User: What surface does this nanobody cover on its target, a ferrous iron transporter FeoA-like domain-containing protein from Gammaproteobacteria?

Target: MTHVSHSVDAADSRSLWSLSVDERAYVAFVSDHDGDNICQRLADMGFLAGRSVTCLVTTGFGAPRVYAVGGSTYSIDKRTAQLIRVVNERPA

Starting nanobody: QLQLVESGGGLVQAGGSMRLSCAASRNVYLYEIGWHRQAPGKQRELVAKILGGITDVADSVKGRFTISRDNTKNTVYLQMNSLKVEDTAVYYCAANMVDGSLSYWGQGTQVTVSS

Computed backbone of the complex, before any changes:
């Protein structure tokens, strides 16, 4: 119980790309990938662990989607959004 | 679950150097990572932290300690130079979420600085 309510498990996470319009989730971690530059850019945009993110706009066929995080909005392409893992409930 | 394991501690003579490692079980770039220490009979204190590309060190170790990371190994380092006897402590690695609502802690590694 305590670990589920007070921890973030990779098995409980899903891709940022999987959010539907108006769905809110919480940033958990970044998936394995090459290079540190994308992580720095994500952090600068406000994608920090524990912060809420909301999907605002989706379009079809893998086109970039719009997300709100840290008081700003960003258009994020599929590849980048798939690197960001989120959880449905606020980590306590 | 995120797990953190510290290593690299031990015995070192005053004036020497030592590097501590904090190995994470997954990518922790988006977390605030801190090195803390607790000397016998004292309160645990933060000595260095890194969030994204920004680092900070406590005044008591400024100029002597440097925090860094290797994201490809999910590892954060504490380089400790010009060690003093007062640096003797158990050193802990912690990963914090923004807003401070959840923290993960390692088990600690002992650093002993002899005169």
């Amino acid at each position: 119980m305590t670990h589920v309510s007070h921890s973030v498990d990779a098995a409980d996470s899903r891709s940022l790309w999987s959010l539907s319009v108006d769905e809110r989730a919480y940033v958990a971690f970044v998936s394995d990938h090459d290079g540190d530059n994308i992580c720095q850019r994500l952090a600068d945009m406000g994608f920090l662990a524990g912060r809420s993110v909301t999907c605002l706009v989706t379009t079809g066929f893998g086109a970039p989607r719009v997300y709100a995080v840290g008081g700003s909005t960003y258009s994020i392409d599929k590849r980048t959004a798939q690197l960001i893992r989120v959880v449905n409930e606020r980590p306590a | 679950q995120l797990q953190l394991v510290e290593s690299g501690g031990g015995l070192v003579q005053a004036g020497g150097s030592m590097r501590l490692s904090c190995a994470a079980s997954r990518n922790v770039y988006l977390y605030e990572i801190g090195w803390h220490r607790q000397a016998p009979g004292k309160q645990r204190e933060l000595v260095a932290k890194i969030l994204g590309g920004i680092t900070d060190v406590a005044d008591s170790v400024k100029g002597r300690f440097t925090i860094s990371r290797d994201n490809t190994k999910n590892t954060v380092y504490l380089q400790m130079n010009s060690l003093k006897v007062e640096d003797t402590a158990v050193y802990y690695c912690a990963a914090n979420m923004v807003d401070g609502s959840l923290s993960y802690w390692g088990q600690g590694t002992q650093v002993t600085v002899s005169s």

Reply: It covers one side of a helix, the neighbouring strands and loops, and the C-terminal tail. The structures and binding effects described here may be plausible, but all are computed rather than measured. Numbering is sequential along each chain, with no antibody scheme, and every replacement is in the binder.

User: Y31 in CDR1 hydrogen-bonds to the backbone of target A28 and rests on A49. Is Y31→N good or bad for binding?

Reply: Good, by prediction, and this mutant becomes the running best. N31 only grazes target A49. Binder L30 gains contact with target F29, while binder Q1 and R26 let go of target S7 and V8, respectively. The smaller residue may let the loop settle better.

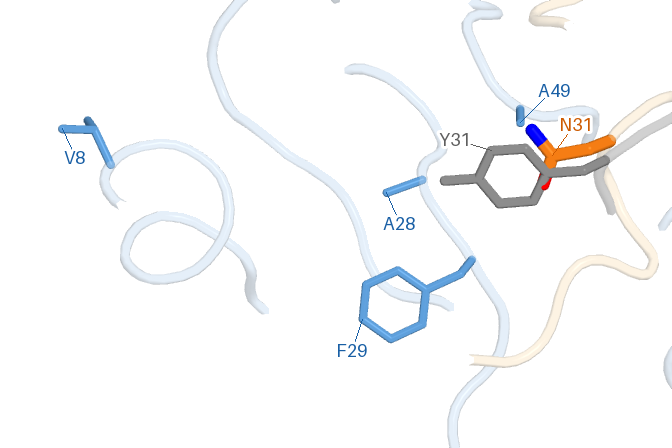
Y31→N near target A28, F29 and A49, with the old side chain gray, the new one orange and target residues blue. These views use one predicted model apiece and draw its polar contacts as dashes; the description keeps to bonds found in a majority of the models.

User: M97 in CDR3 lies against target A49, G50 and P91. Is the effect of M97→V on affinity positive, negative or null?

Reply: About null in the prediction, so the running best stands. Valine touches only target A49, suggesting that methionine's full reach is not essential.

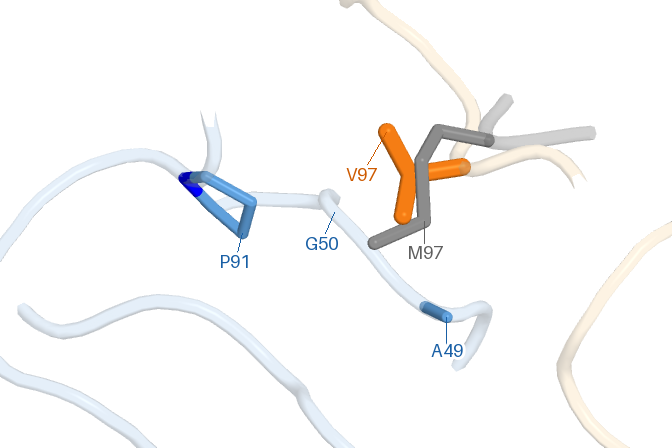
M97→V beside target A49, G50 and P91.

User: In CDR3, D99 forms a salt bridge with target R51, while binder S101, like V57 in CDR2, has no steady contact. How do V57→Y, D99→E and S101→G together affect the bound state?

Reply: It is predicted to be stabilised, and all three carry forward. Y57 makes no lasting contact, E99 keeps the bridge, and G101 brushes target R90 and P91. Binder V98, E99 and G100 gain backbone hydrogen bonds with target R90. Glycine's flexibility may help the loop meet the tail, but this mutant isolates no single cause.

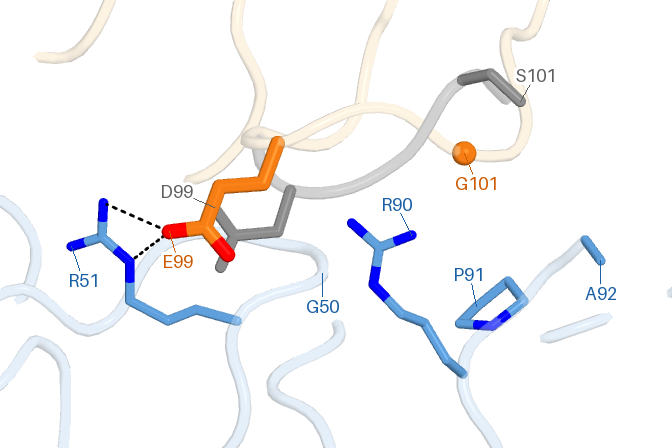
D99→E and S101→G near target R51, R90 and P91.

User: R26 in CDR1 pairs with target D9 and leans on F29. In CDR3, L102 touches target P91 and A92, while binder Y104 has no steady partner. How's binding affected by R26→Q, L102→I and Y104→A?

Reply: Very negatively, the prediction says. Q26 keeps target F29 but loses the salt bridge, neither I102 nor A104 holds the target, and the backbone bonds to target R90 vanish. Lost charge pairing and looser tail packing could both contribute.

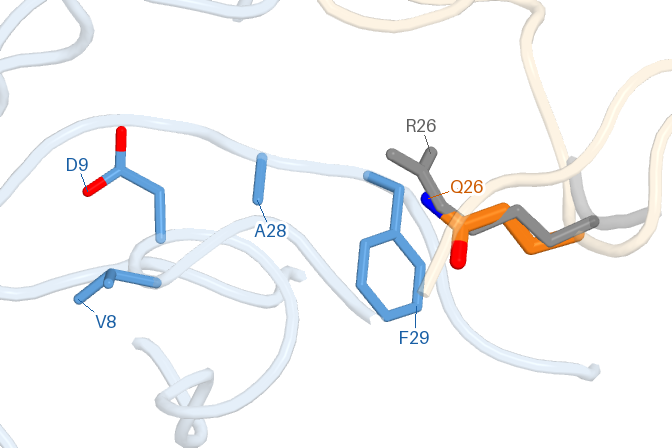
R26→Q beside target D9 and F29.

User: V98 in CDR3 sits against target L48 and R51, with backbone hydrogen bonds to A49 and R90. How would you describe the impact of V98→W?

Reply: Strongly negative for predicted binding. No reliable bound arrangement emerges, possibly because tryptophan is too bulky for a spot where the two backbones meet.

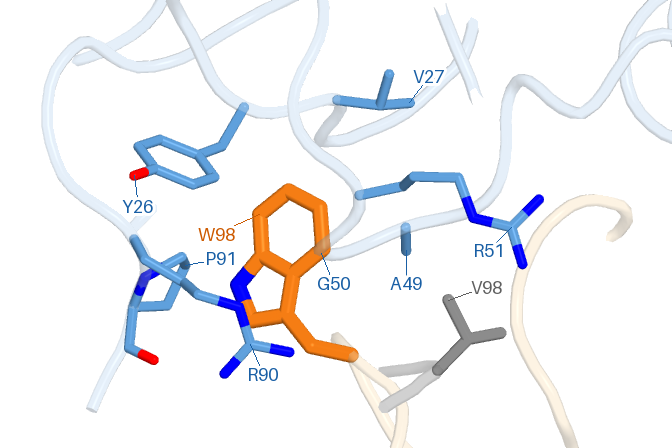
V98→W laid onto the earlier design's pose, near target A49, R51 and R90.

User: How would L102→W, at the leucine resting on target P91 and A92, change the binder's engagement?

Reply: It greatly weakens modelled engagement. W102 finds no stable contact. Binder E99 gains a salt bridge with target R90, but binder Y29 slips off target Q40 and A43, and binder M97 off target G50. The large ring may fit the tail poorly and shift the whole binder.

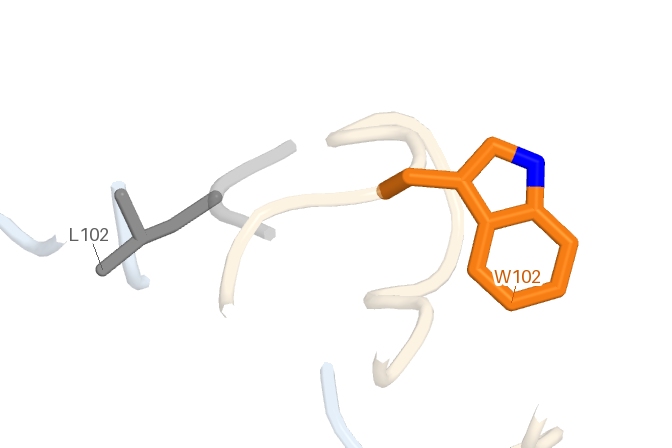
L102→W, with the old binder laid onto the new pose and no target residue close enough to draw.

User: Y29 in CDR1 lies along the target helix at C39, Q40 and A43. Good or bad for binding: Y29→N?

Reply: Very bad, as predicted by a complex that no longer settles convincingly. A short, polar amide probably cannot cover the helix as the broad ring does.

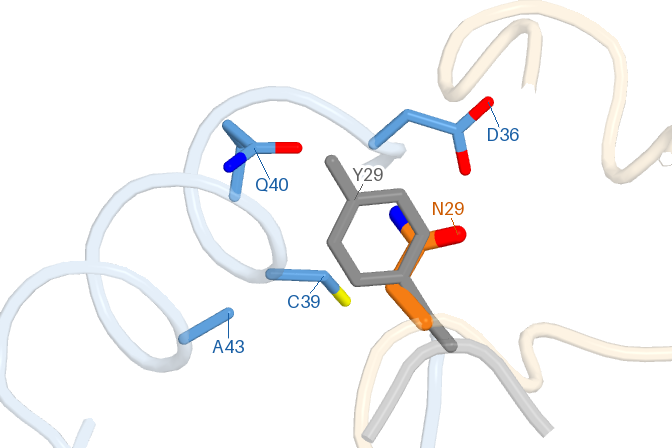
Y29→N beside target C39, Q40 and A43.

User: L30 in CDR1 nestles among target F29, V30, A43, F47 and L48, pairing backbones with A49. Binder M97 touches target A49, G50 and P91, and binder E99 holds target R51 and R90. Are L30→I, M97→A and E99→D together positive, negative or null for affinity?

Reply: Strongly negative for computed affinity. The binder's placement becomes uncertain. Disturbed hydrophobic packing is a plausible cause, though the three effects cannot be separated here.

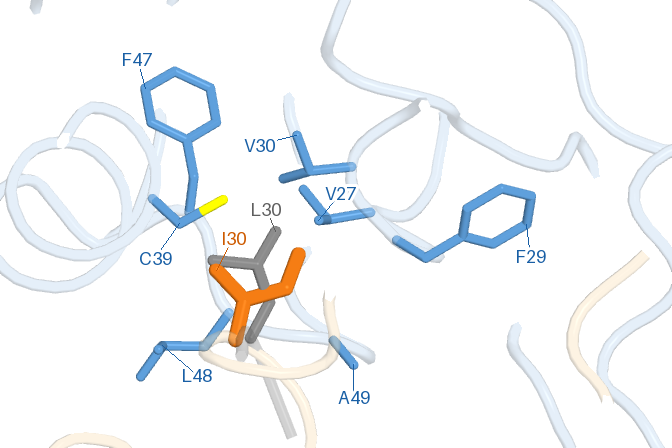
L30→I among target F29, V30, F47 and L48.

User: How would you characterise the impact of M97→I on the bound state, where methionine meets target A49, G50 and P91?

Reply: The modelled bound state is greatly destabilised. I97 keeps target A49 and P91 but loses G50. Binder V98 and G100 lose their bonds to target R90, and binder Y29 leaves target A43, although binder G53 gains a backbone bond to target Q40. Branching near the backbone cannot alone explain this, since valine is tolerated.

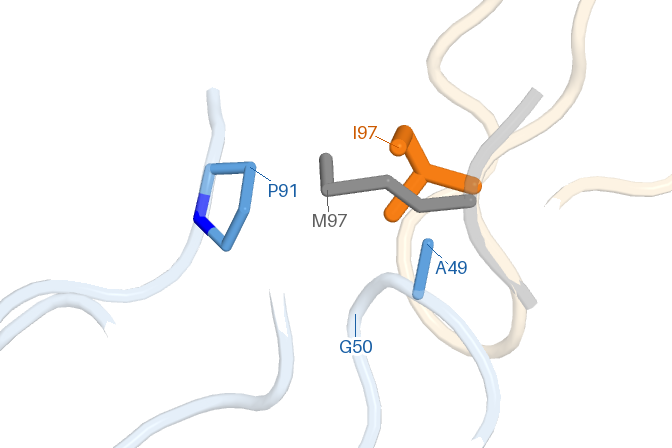
M97→I against target A49, G50 and P91.

User: At that same methionine, how's binding affected by M97→T?

Reply: Negatively, in the prediction. T97 touches target A49 and G50 but not P91, and CDR3's backbone bonds to target R90 disappear. This position may influence how the loop meets the tail, though no simple size rule fits valine, isoleucine and threonine.

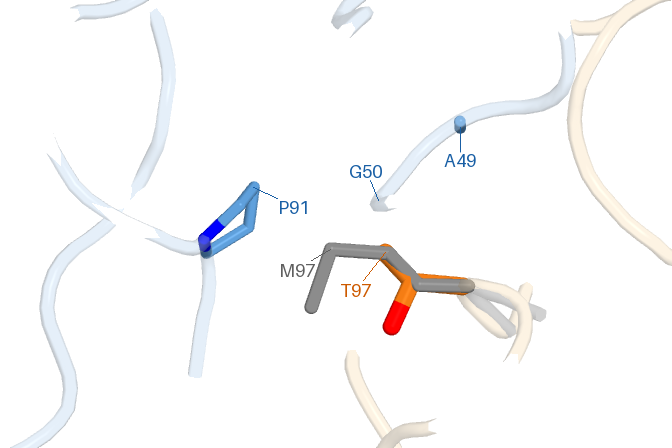
M97→T with target A49, G50 and P91.

User: How would you describe the impact of Y29→S, at the ring covering target C39, Q40 and A43?

Reply: Most likely very negative, going by the prediction. There is no dependable pose. Serine, like asparagine, presumably offers the helix too little surface.

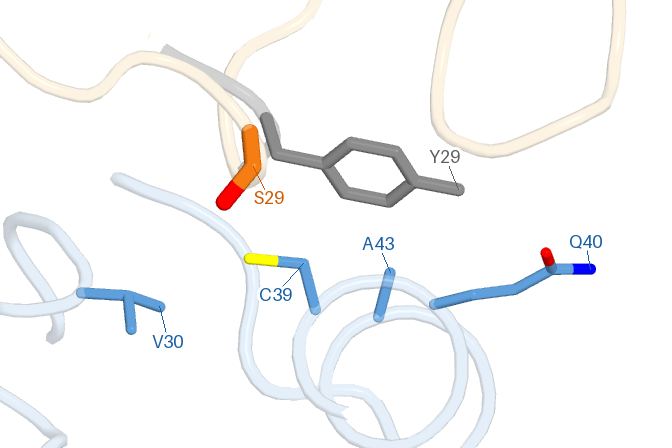
Y29→S laid onto the earlier design's pose, beside target C39, Q40 and A43.

User: E99 has a salt bridge to target R51 and a backbone bond to R90. How would E99→W change engagement?

Reply: It is expected to weaken engagement sharply. No clear docking position remains. Tryptophan removes the negative charge and adds bulk beside the target's arginines, and either could be costly.

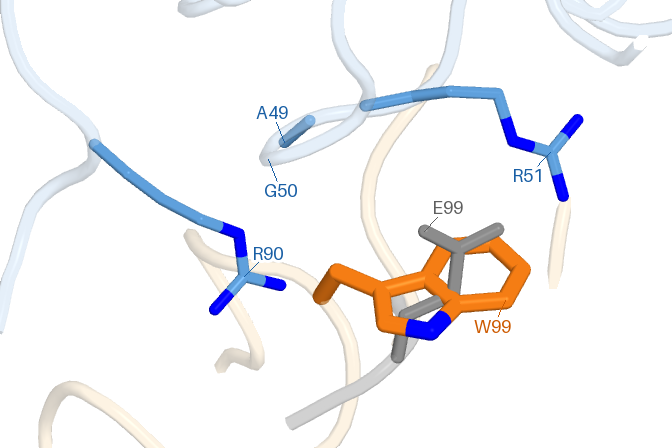
E99→W laid onto the earlier design's pose, near target R51 and R90.

User: With the same partners, target R51 and R90, is E99→D good or bad for binding?

Reply: Good, according to the prediction, making this the running best. D99 keeps both interactions, so the contacts do not explain the gain, though a shorter acid may be easier to hold still. As this restores the starting residue, the earlier gain probably comes from V57→Y, S101→G or both.

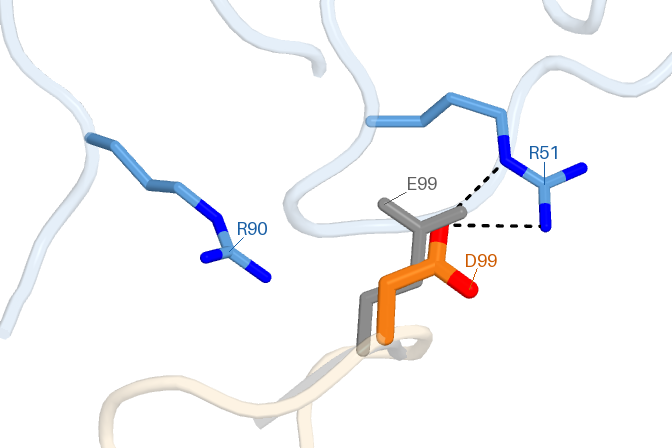
E99→D beside target R51 and R90.

User: With binder D99 in place, Y29 still lies on target C39, Q40 and A43. Is the effect of Y29→N here positive, negative or null?

Reply: Strongly negative for predicted affinity. The binder again lacks a trustworthy placement, suggesting that the ring matters whichever acid occupies position 99.

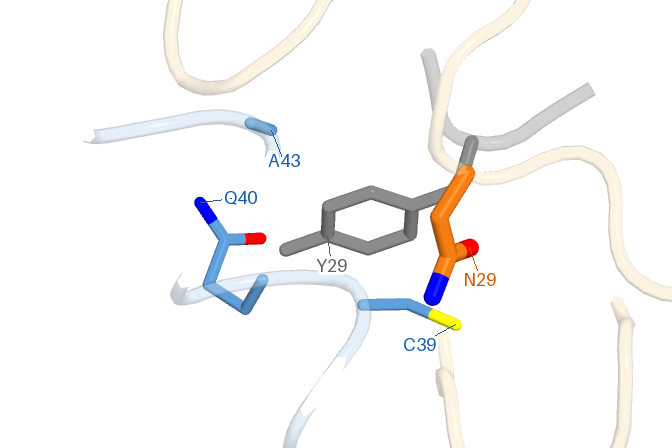
Y29→N near target C39, Q40 and A43.

User: Binder R26 now touches just target F29, binder L30 sits between target V30, A43 and F47, and binder V98 meets target L48 and R51. What do R26→F, L30→F and V98→Y do to the bound state?

Reply: It is predicted to be severely destabilised. No credible complex emerges. The added rings may obstruct backbone pairing with target A49, but none can be blamed individually.

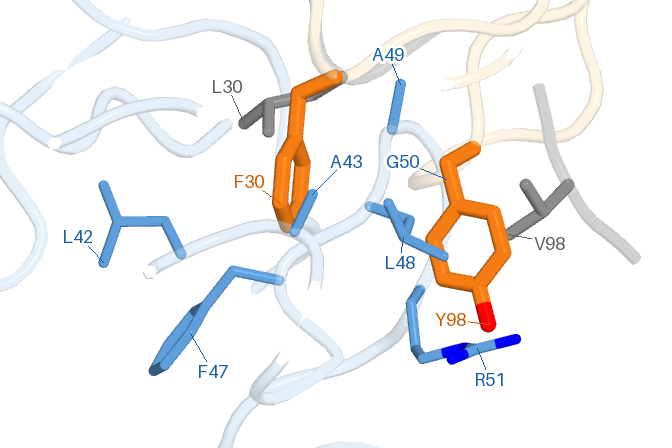
L30→F and V98→Y laid onto the earlier design's pose, around target F47, L48, A49 and R51.

User: E32 in CDR1 has no steady target contact. How's binding affected by E32→D?

Reply: Very negatively, as modelled. D32 makes no steady contact either, and binder L102 loses target P91. That small change does not explain so large an effect.

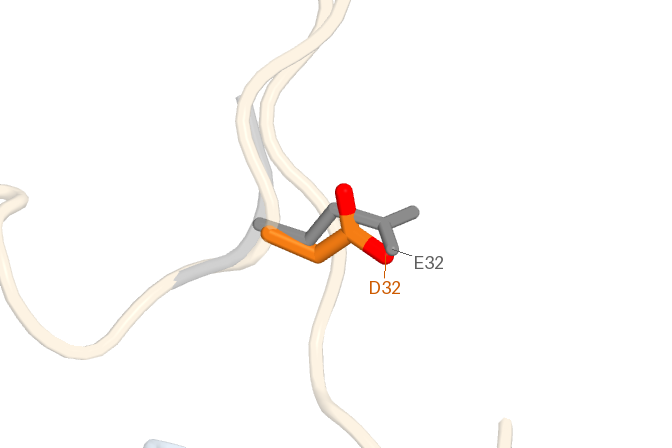
E32→D, with no target residue close enough to draw.

User: How would you describe the impact of L30→I alone, in the pocket of target F29, V30, A43, F47 and L48?

Reply: Strongly negative for expected binding. The pose is unresolved. Isoleucine matches leucine in size and hydrophobicity, so the pocket seems to select for shape.

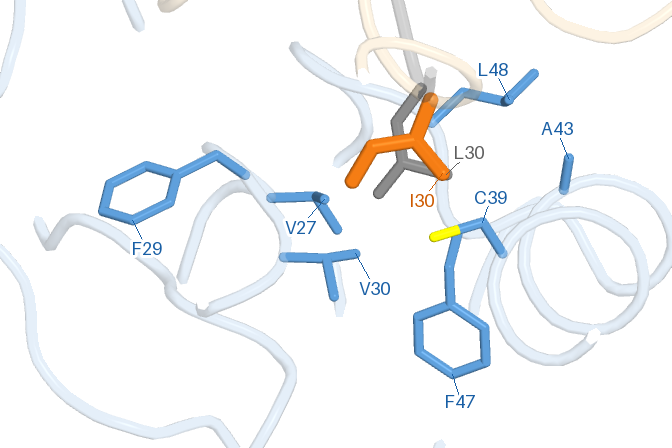
L30→I among target F29, V30, A43, F47 and L48.

User: In that same pocket, how would L30→F change engagement?

Reply: It greatly weakens predicted engagement. The binder cannot be placed with confidence. A rigid ring, like isoleucine's differently placed branch, probably mismatches a space that suits leucine.

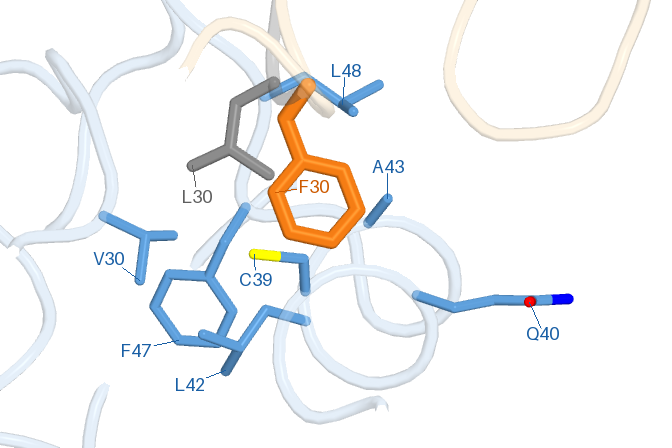
L30→F laid onto the earlier design's pose, near target V30, A43, F47 and L48.

User: Binder G101 grazes target R90 and P91, binder L102 rests on target P91 and A92, and binder Y104 has no steady contact. Good or bad for binding: G101→D, L102→F and Y104→E?

Reply: Very bad, by prediction. No well-defined complex remains. Lost flexibility, extra bulk at the tail or added charge could each play a part.

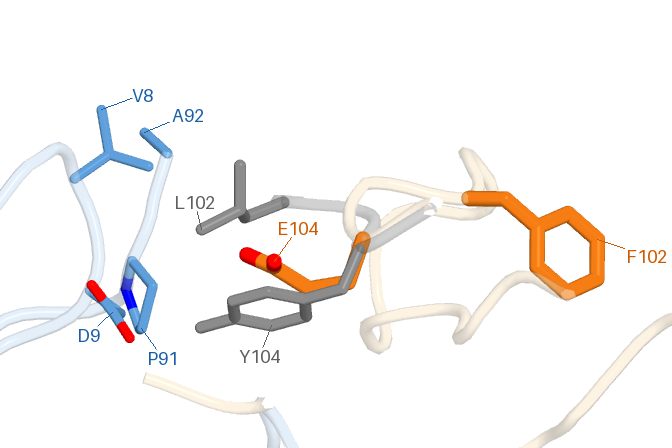
L102→F and Y104→E laid onto the earlier design's pose, near target V8, D9, P91 and A92.

User: Which design comes out best overall?

Reply: The one carrying Y31→N, V57→Y and S101→G, with D99 as at the start. It is predicted to bind far better than the starting nanobody, with a confidently modelled interface.

Its sequence: QLQLVESGGGLVQAGGSMRLSCAASRNVYLNEIGWHRQAPGKQRELVAKILGGITDYADSVKGRFTISRDNTKNTVYLQMNSLKVEDTAVYYCAANMVDGGLSYWGQGTQVTVSS

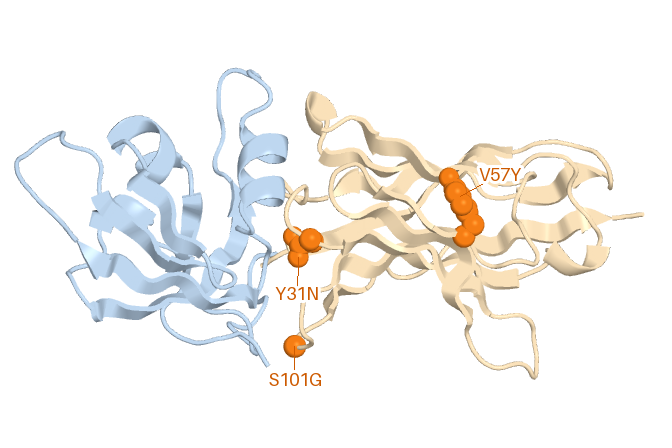
The whole final complex, with the target pale blue, the binder pale orange and side chains that differ from the start as orange spheres.

User: What does this target want from a binder?

Reply: The predictions favour a closely fitted hydrophobic centre. Binder L30 fills the pocket around target V30, A43 and F47, compact binder V98 rests on target L48, and both pair backbones with target A49. Next to them, binder Y29 spreads its ring over the helix.

Toward the tail, they favour an acid at binder position 99 for target R51, preferably aspartate, a CDR3 backbone that reaches target R90, and leucine at binder position 102 against target P91 and A92. Elsewhere in the binder, they prefer asparagine to tyrosine at 31, accept methionine or valine at 97, and support Y57 and G101 as a pair whose separate effects are unknown.

They argue against small polar residues at 29, isoleucine or phenylalanine at 30, isoleucine or threonine at 97, and tryptophan at 98, 99 or 102. Even shortening binder E32, which has no steady target contact, carries a large predicted cost.